Editing a minibinder against a ParB/Sulfiredoxin domain-containing protein

The target is a ParB/Sulfiredoxin domain-containing protein from unclassified Candidatus Saccharibacteria, or possibly one domain of it.

Target sequence: MKVDFSEVKKVFLTDHDINHGSNKYAMKCLIDANEQCNGRWIRRELNSIEVQRIVLPNHRSHNRKISNLPLVPETGLTVEDTLKRLNLLADYATKNPCCWNIIQRSRTSKSPVFLITQPLERNRDHSKLANFTGHRLYHLDGLHRLVAWGLNGRYVDRKYEPITAFIVGR

Starting binder: GSSLSPSERARIARALTIATLYLQDLRQERRSTKRKIRQLKKKKNRSKAEKDDLEFLEDELEDIEEEIEDVRQRLARLRRLQAQ

The predicted pose of the binder on its target:
Amino acid sequence: MKVDFSEVKKVFLTDHDINHGSNKYAMKCLIDANEQCNGRWIRRELNSIEVQRIVLPNHRSHNRKISNLPLVPETGLTVEDTLKRLNLLADYATKNPCCWNIIQRSRTSKSPVFLITQPLERNRDHSKLANFTGHRLYHLDGLHRLVAWGLNGRYVDRKYEPITAFIVGR
Amino acid sequence: GSSLSPSERARIARALTIATLYLQDLRQERRSTKRKIRQLKKKKNRSKAEKDDLEFLEDELEDIEEEIEDVRQRLARLRRLQAQ
């Protein structure tokens, strides 16, 4: 369903306190993505395969003096890659408590995710994606929710609840 | 050698333009982030939320500085290619 950017902003602000710096950054990414893609947003539900293949940016710890174990160690890994990696780590919660706490708080969130169909130019999250080809969905906002849902079994068949996404591009 | 095709030269020129604008964006973001950090550090009694925000901004500044260096190295490489 085609939607205006005013709707996208309204939905984002409903669930995000803009006084937090990370949410200000995400809003700037939405504004830039809107401009790059000429306001061509749609709202639709994703299936579990689509969600797990979402391409993620590098995501390091929020308090690097305490943590040296990134959530997403390099740009271009997917939600599925991230979940597989986290299942192999024994001490993630201890090594990255800030991201872990956000993930735990996000487990039951019903908030949509925000995605783009091509890498966002001139953006720290997307700068290394310029070498990617093909049709892919790239993260703009929702990383911790995407990970939390996966860790809590939401992407398993029979239990899958569809995820609402706002997608810009094409 | 100067064996680059016209299309290769155009791609390099476009990449140079984008990287130059991106470096300007990053330097502006760095200035803004440093200003916010300075303002928070001037406060005598910071709330828990303000202490958390300061930690976030210091991490962001580190990310911005690293990206600036990465882009500077990319620009240097692109300039060498363009000069061929």

All structures and effects on binding described here are computed predictions, not laboratory measurements.

1. We begin with E to D at position 67, in the binder's second helix, where the glutamate rests against target R124 and hydrogen-bonds to target S127. The candidate ranks far worse. Aspartate still touches R124 but loses the hydrogen bond, and binder L26 and I64 lose contact with that arginine. Since the charge is unchanged, the likely problem is the shorter reach.

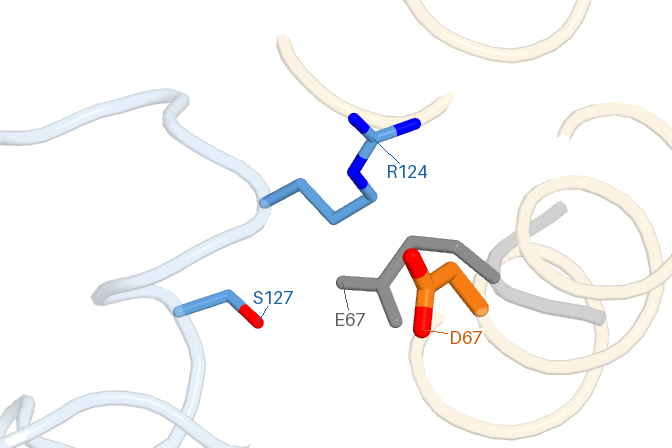
E to D at position 67 beside target R124 and S127, with the old side chain gray, the new one orange and target residues blue. The close-ups each come from a single predicted structure, whose polar contacts are dashed; the text counts only contacts that most of the models share.

2. Next comes E to Y at position 60, also in the second helix, replacing a salt bridge to target R124. The ranking hardly moves, so the parent sequence stays. Tyrosine lies against target Y25 and R124, and the arginine gains a bridge to binder D63 while losing contacts along the first helix. These gains and losses may cancel.

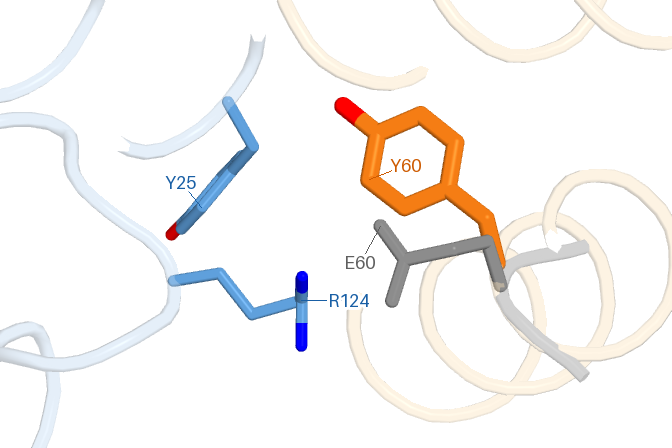
E to Y at position 60, with target Y25 and R124.

3. This candidate combines L to F at position 26, in the first helix, with R to N at position 74, in the second. The leucine touches target R124, and the arginine grazes target S127. It ranks worse. Phenylalanine keeps the R124 contact, while asparagine has no stable partner. Binder L21 and Y22 lose contacts with the target's R122 to R124 loop, perhaps because of the bulkier ring, though either edit could be responsible.

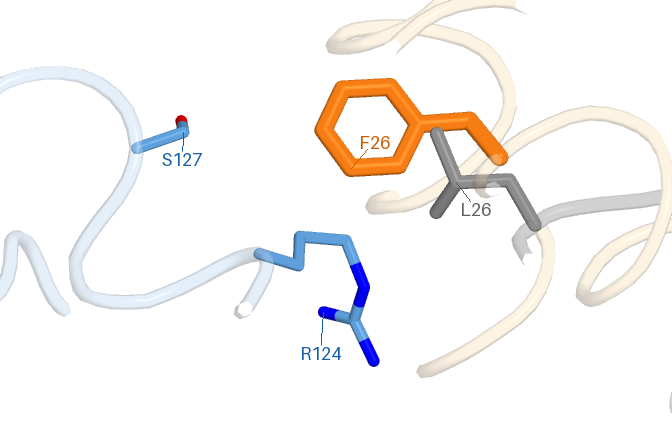
L to F at position 26, with target R124 and S127.

4. Now take L to M at position 21, a first-helix residue leaning on target R122. This ranks about level with the parent sequence and is not kept. Methionine makes the same contact, suggesting that either hydrophobic chain can lie along the arginine.

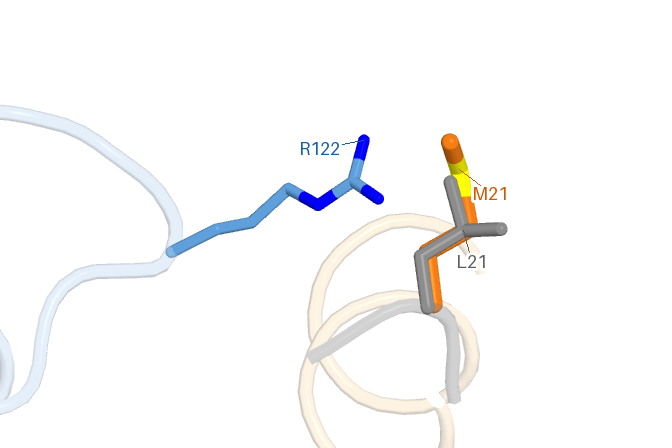
L to M at position 21, with target R122.

5. Here we have R to S at position 14, Y to T at position 22, L to D at position 26 and D to L at position 53. The tyrosine nestles against target R122, N123, R124 and S127, hydrogen-bonding to the R124 backbone. Binder L26 touches target R124, D53 brushes target G21, and R14 has no regular partner. The combination ranks far worse. Threonine reaches only target R122, and the other new residues make no lasting contact. Losing the tyrosine's broad fit is a plausible cause, but it is not isolated.

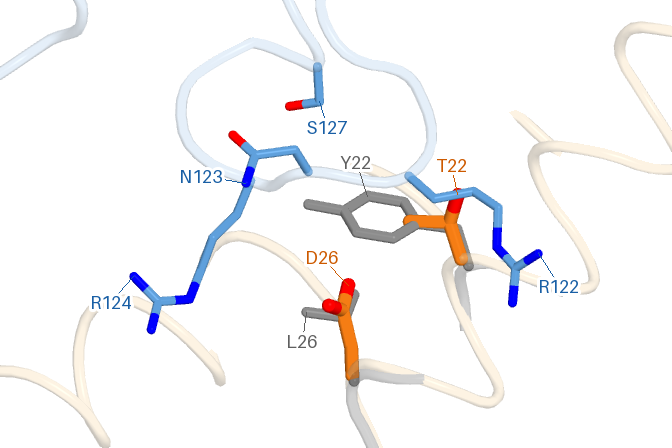
Y to T at position 22 and L to D at position 26, with target R122, N123, R124 and S127.

6. Consider D to N at position 59, in the second helix. The aspartate lies against target R64 and hydrogen-bonds to it through the binder's backbone. This candidate ranks better and becomes the parent sequence. Asparagine preserves those contacts and adds a hydrogen bond to the backbone of target H62. That probably explains the gain, as an amide can donate a hydrogen bond where a charged carboxylate cannot.

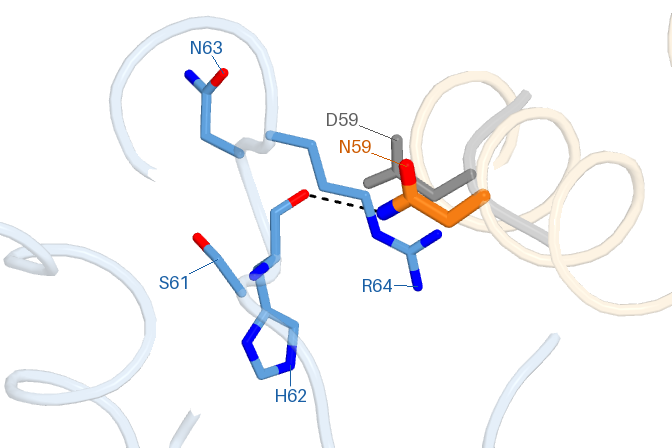
D to N at position 59, with target S61, H62, N63 and R64.

7. We pair D to R at position 25, in the first helix, with E to D at position 66, in the second. The old residues form salt bridges with target R122 and R60, respectively. The pair ranks far worse. Position 66 keeps its bridge. The new arginine finds target D32 but sits near the positive target K28 and R122, and binder L21 loses its R122 contact. Charge repulsion seems the likeliest explanation.

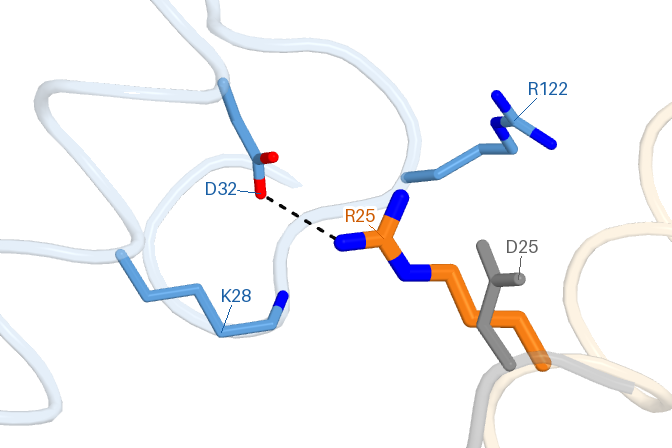
D to R at position 25, with target K28, D32 and R122.

8. The edits are Y to F at position 22, E to R at position 60, E to D at position 66 and E to N at position 67. In the parent sequence, Y22 bonds to the backbone of target R124, E60 pairs with that arginine, E66 with target R60, and E67 engages target R124, S127 and K128. Together they rank worse. Phenylalanine still covers the loop but lacks the hydrogen-bonding hydroxyl, the new arginine brings like charge near target R124, and asparagine retains only the R124 contact. Position 66 holds its bridge. Several lost polar interactions may share the blame.

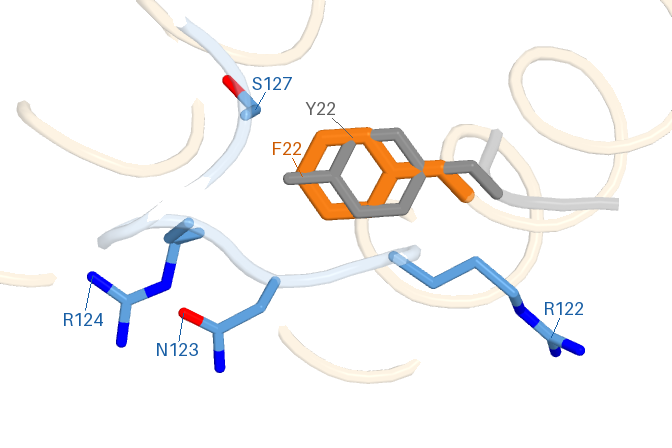
Y to F at position 22, with target R122, N123, R124 and S127.

9. Along the second helix come E to D at position 62, D to G at position 63, E to M at position 66 and R to P at position 74. The old acids all pair with target R60, E62 and D63 also with target R64, and R74 skims target S127. The result ranks far worse. Of those bridges, only the one from position 62 to R64 survives, and binder N59 also loses hold of R64. Removing negative charge probably hurts, and glycine and proline may destabilize the helix as well.

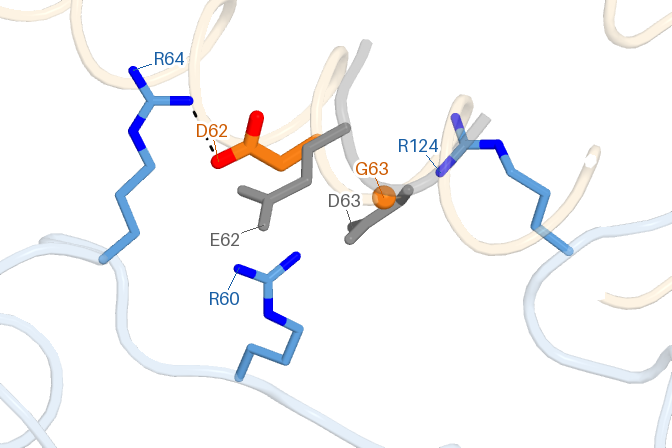
E to D at position 62 and D to G at position 63, with target R60, R64 and R124.

10. This candidate carries L to W at position 21, F to H at position 56, N to E at position 59 and R to Q at position 74. On the target, the leucine meets R122, the phenylalanine covers helical G21 and S22, the asparagine bonds to H62 and R64, and the arginine grazes S127. It ranks far worse. Tryptophan keeps the R122 contact, but histidine and glutamine find no stable partners. Glutamate trades the asparagine's bonds for contacts with target S61, H62 and N63. The losses at positions 56 and 59 are both reasonable suspects.

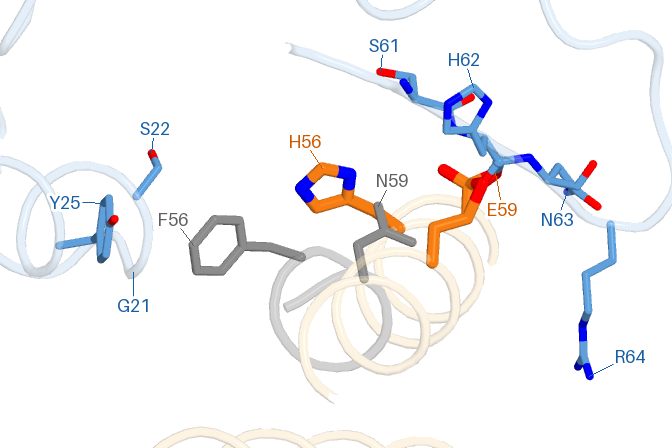
N to E at position 59 and F to H at position 56, with target G21, S22, Y25 and S61 to R64.

11. Now we have S to E at position 32, A to L at position 49, E to F at position 60 and D to F at position 70. Binder S32 and A49 make no lasting contact, while E60 and D70 bridge to target R124 and K128, respectively. The candidate ranks better, and all four edits enter the parent sequence. Leucine reaches target N19 and H20, F60 lies against target Y25 and R124, and F70 against target S127 and K128. Binder R74 gains a hydrogen bond to the S127 backbone, while E32 stays unengaged. Broader packing along the second helix may outweigh the lost bridges, though no single edit can take the credit.

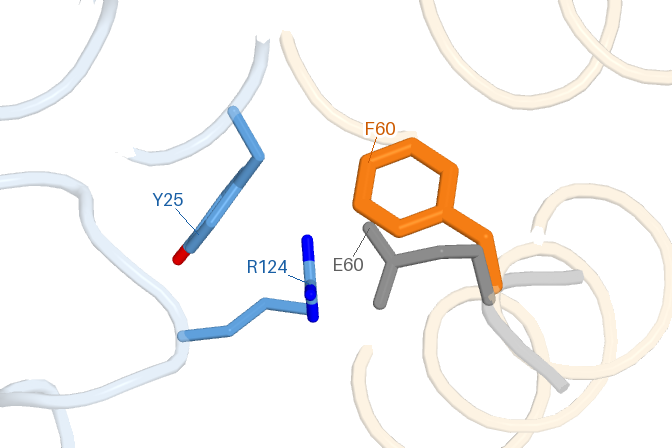
E to F at position 60, with target Y25 and R124.

12. Next are R to K at position 31, a first-helix site without a regular partner, and D to N at position 53, a second-helix site brushing target G21. This ranks better, and both edits are carried forward. Lysine remains unengaged, whereas asparagine hydrogen-bonds to the backbone of target N19 and G21. As at position 59, an amide facing exposed backbone is the likely benefit, although here it is not tested alone.

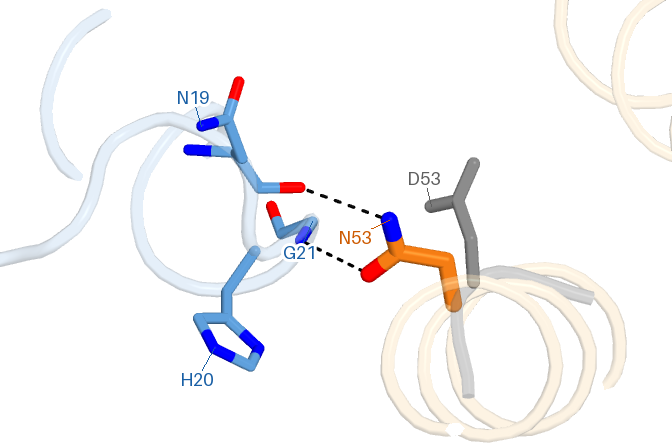
D to N at position 53, with target N19, H20 and G21.

13. We revisit E to D at position 62 on its own. The glutamate bridges to target R60 and R64. The ranking is essentially unchanged, and the parent sequence stands. Aspartate only grazes R64, and binder N59 loses its backbone bond to it. These contacts appear dispensable, perhaps because neighboring acids still serve the arginines.

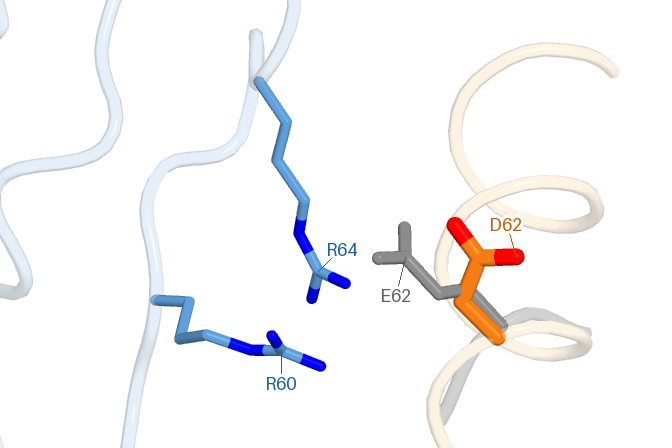
E to D at position 62, with target R60 and R64.

14. This set is Y to H at position 22, F to Y at position 56, N to D at position 59 and F to N at position 70. Beforehand, Y22 and N59 bond to the target backbone at R124 and H62, F56 covers target G21 and S22, and F70 touches target K128. The set ranks worse. Those backbone bonds disappear, position 70 disengages, and binder L49 and N53 lose target N19. The new tyrosine adds contact with target H20 and the aspartate bonds to target N63, but apparently these do not compensate.

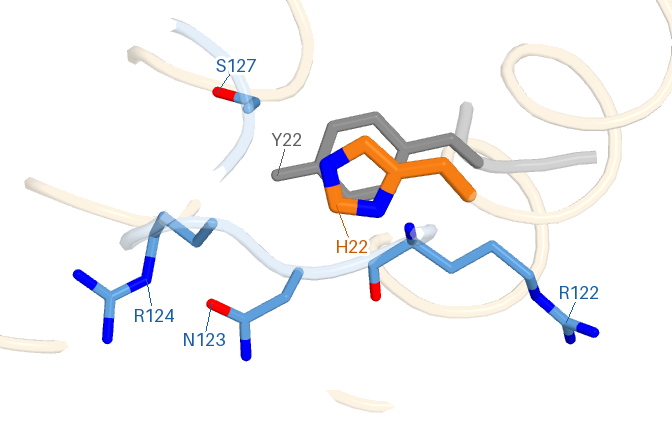
Y to H at position 22, with target R122, N123, R124 and S127.

15. Take D to L at position 25, where the aspartate pairs with target R122. The candidate ranks far worse. It has no reliably predicted placement on the target, so we cannot assign new contacts. Leucine introduces no positive charge, which suggests that losing the acid is costly even without repulsion.

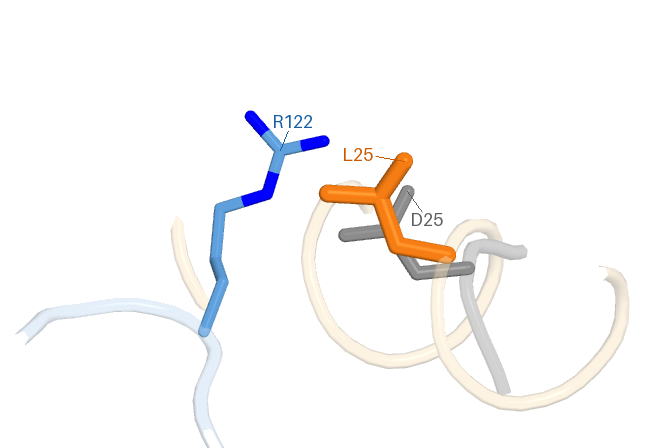
D to L at position 25 in superimposed designs, with target R122.

16. Here D to G at position 25 accompanies N to I at position 59. The aspartate bridges to target R122, and the asparagine bonds to target H62 and R64. Against the parent sequence, this ranks far worse. The binder sits differently, with glycine skimming target R124 and isoleucine against target K24. Removing polar anchors from both helices probably undermines the earlier arrangement.

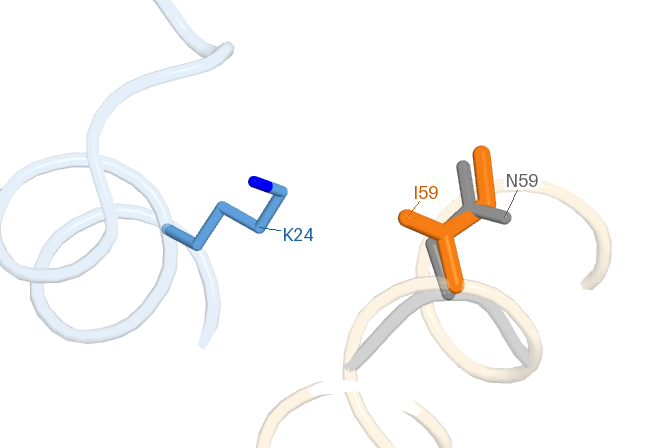
N to I at position 59 in superimposed designs, with target K24.

17. We combine N to S at position 53 with E to Y at position 66. The asparagine bonds to target N19 and G21, and the glutamate pairs with target R60. The combination ranks worse. Only faint contacts remain, serine with N19 and tyrosine with R60. Serine may be too short, and tyrosine lacks the complementary charge, so either could account for the drop.

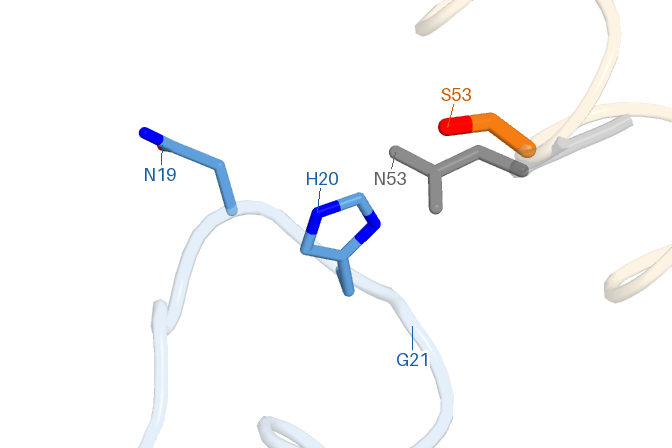
N to S at position 53, with target N19, H20 and G21.

18. Now comes L to W at position 21 alone, replacing the leucine against target R122. It ranks about the same and is not adopted. Tryptophan keeps that contact, as methionine does, so the site seems to tolerate extra bulk without rewarding it.

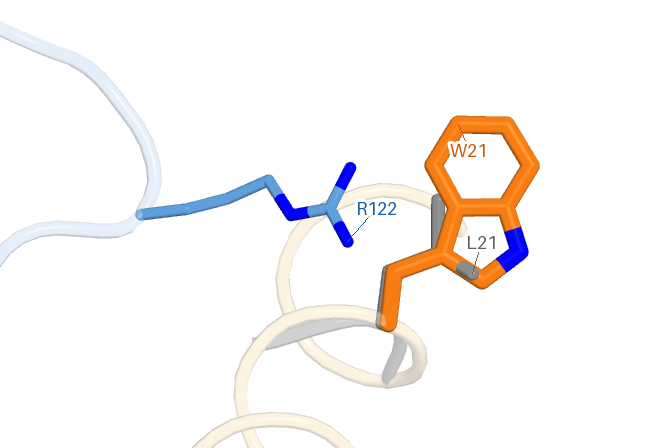
L to W at position 21, with target R122.

The best design overall is candidate 12, which ranks far better than the start and has a confidently predicted interface. Its new residues are K31, E32, L49, N53, N59, F60 and F70.

Final sequence: GSSLSPSERARIARALTIATLYLQDLRQERKETKRKIRQLKKKKNRSKLEKDNLEFLENFLEDIEEEIEFVRQRLARLRRLQAQ

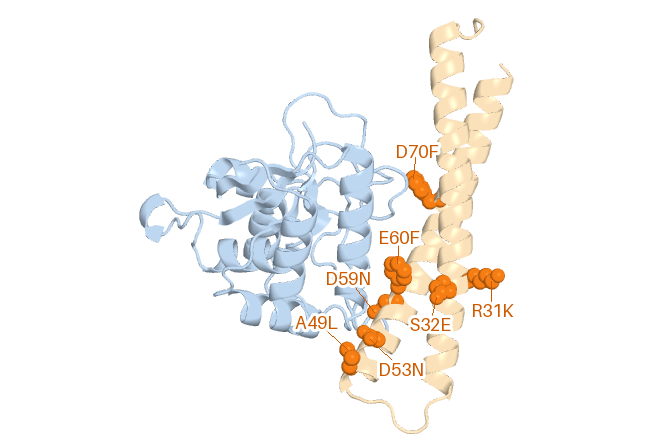
The final complex, with the target pale blue, the binder pale orange and side chains that differ from the start as orange spheres.

So what does this target want? Around its loop from R122 to K128, the predictions favor an acid at binder position 25 and the full reach of glutamate at 67, both supported by single edits. Combined edits also point to tyrosine at 22, which offers a ring and a hydrogen bond together. Position 21 accepts leucine, methionine or tryptophan.

Where the target exposes backbone, the predictions favor asparagine, clearly at binder position 59 and probably at 53. Opposite target R60 and R64, they favor an acidic patch at 62, 63 and 66, with some freedom in length at 62. Leucine at 49 and phenylalanine at 56, 60 and 70 supply packing, though their individual contributions are unresolved.

The predictions argue against removing or reversing the charge at binder position 25 and against shortening the side chain at 67. More tentatively, they discourage shrinking the tyrosine at 22, stripping the acidic patch, or putting glycine and proline into the second helix.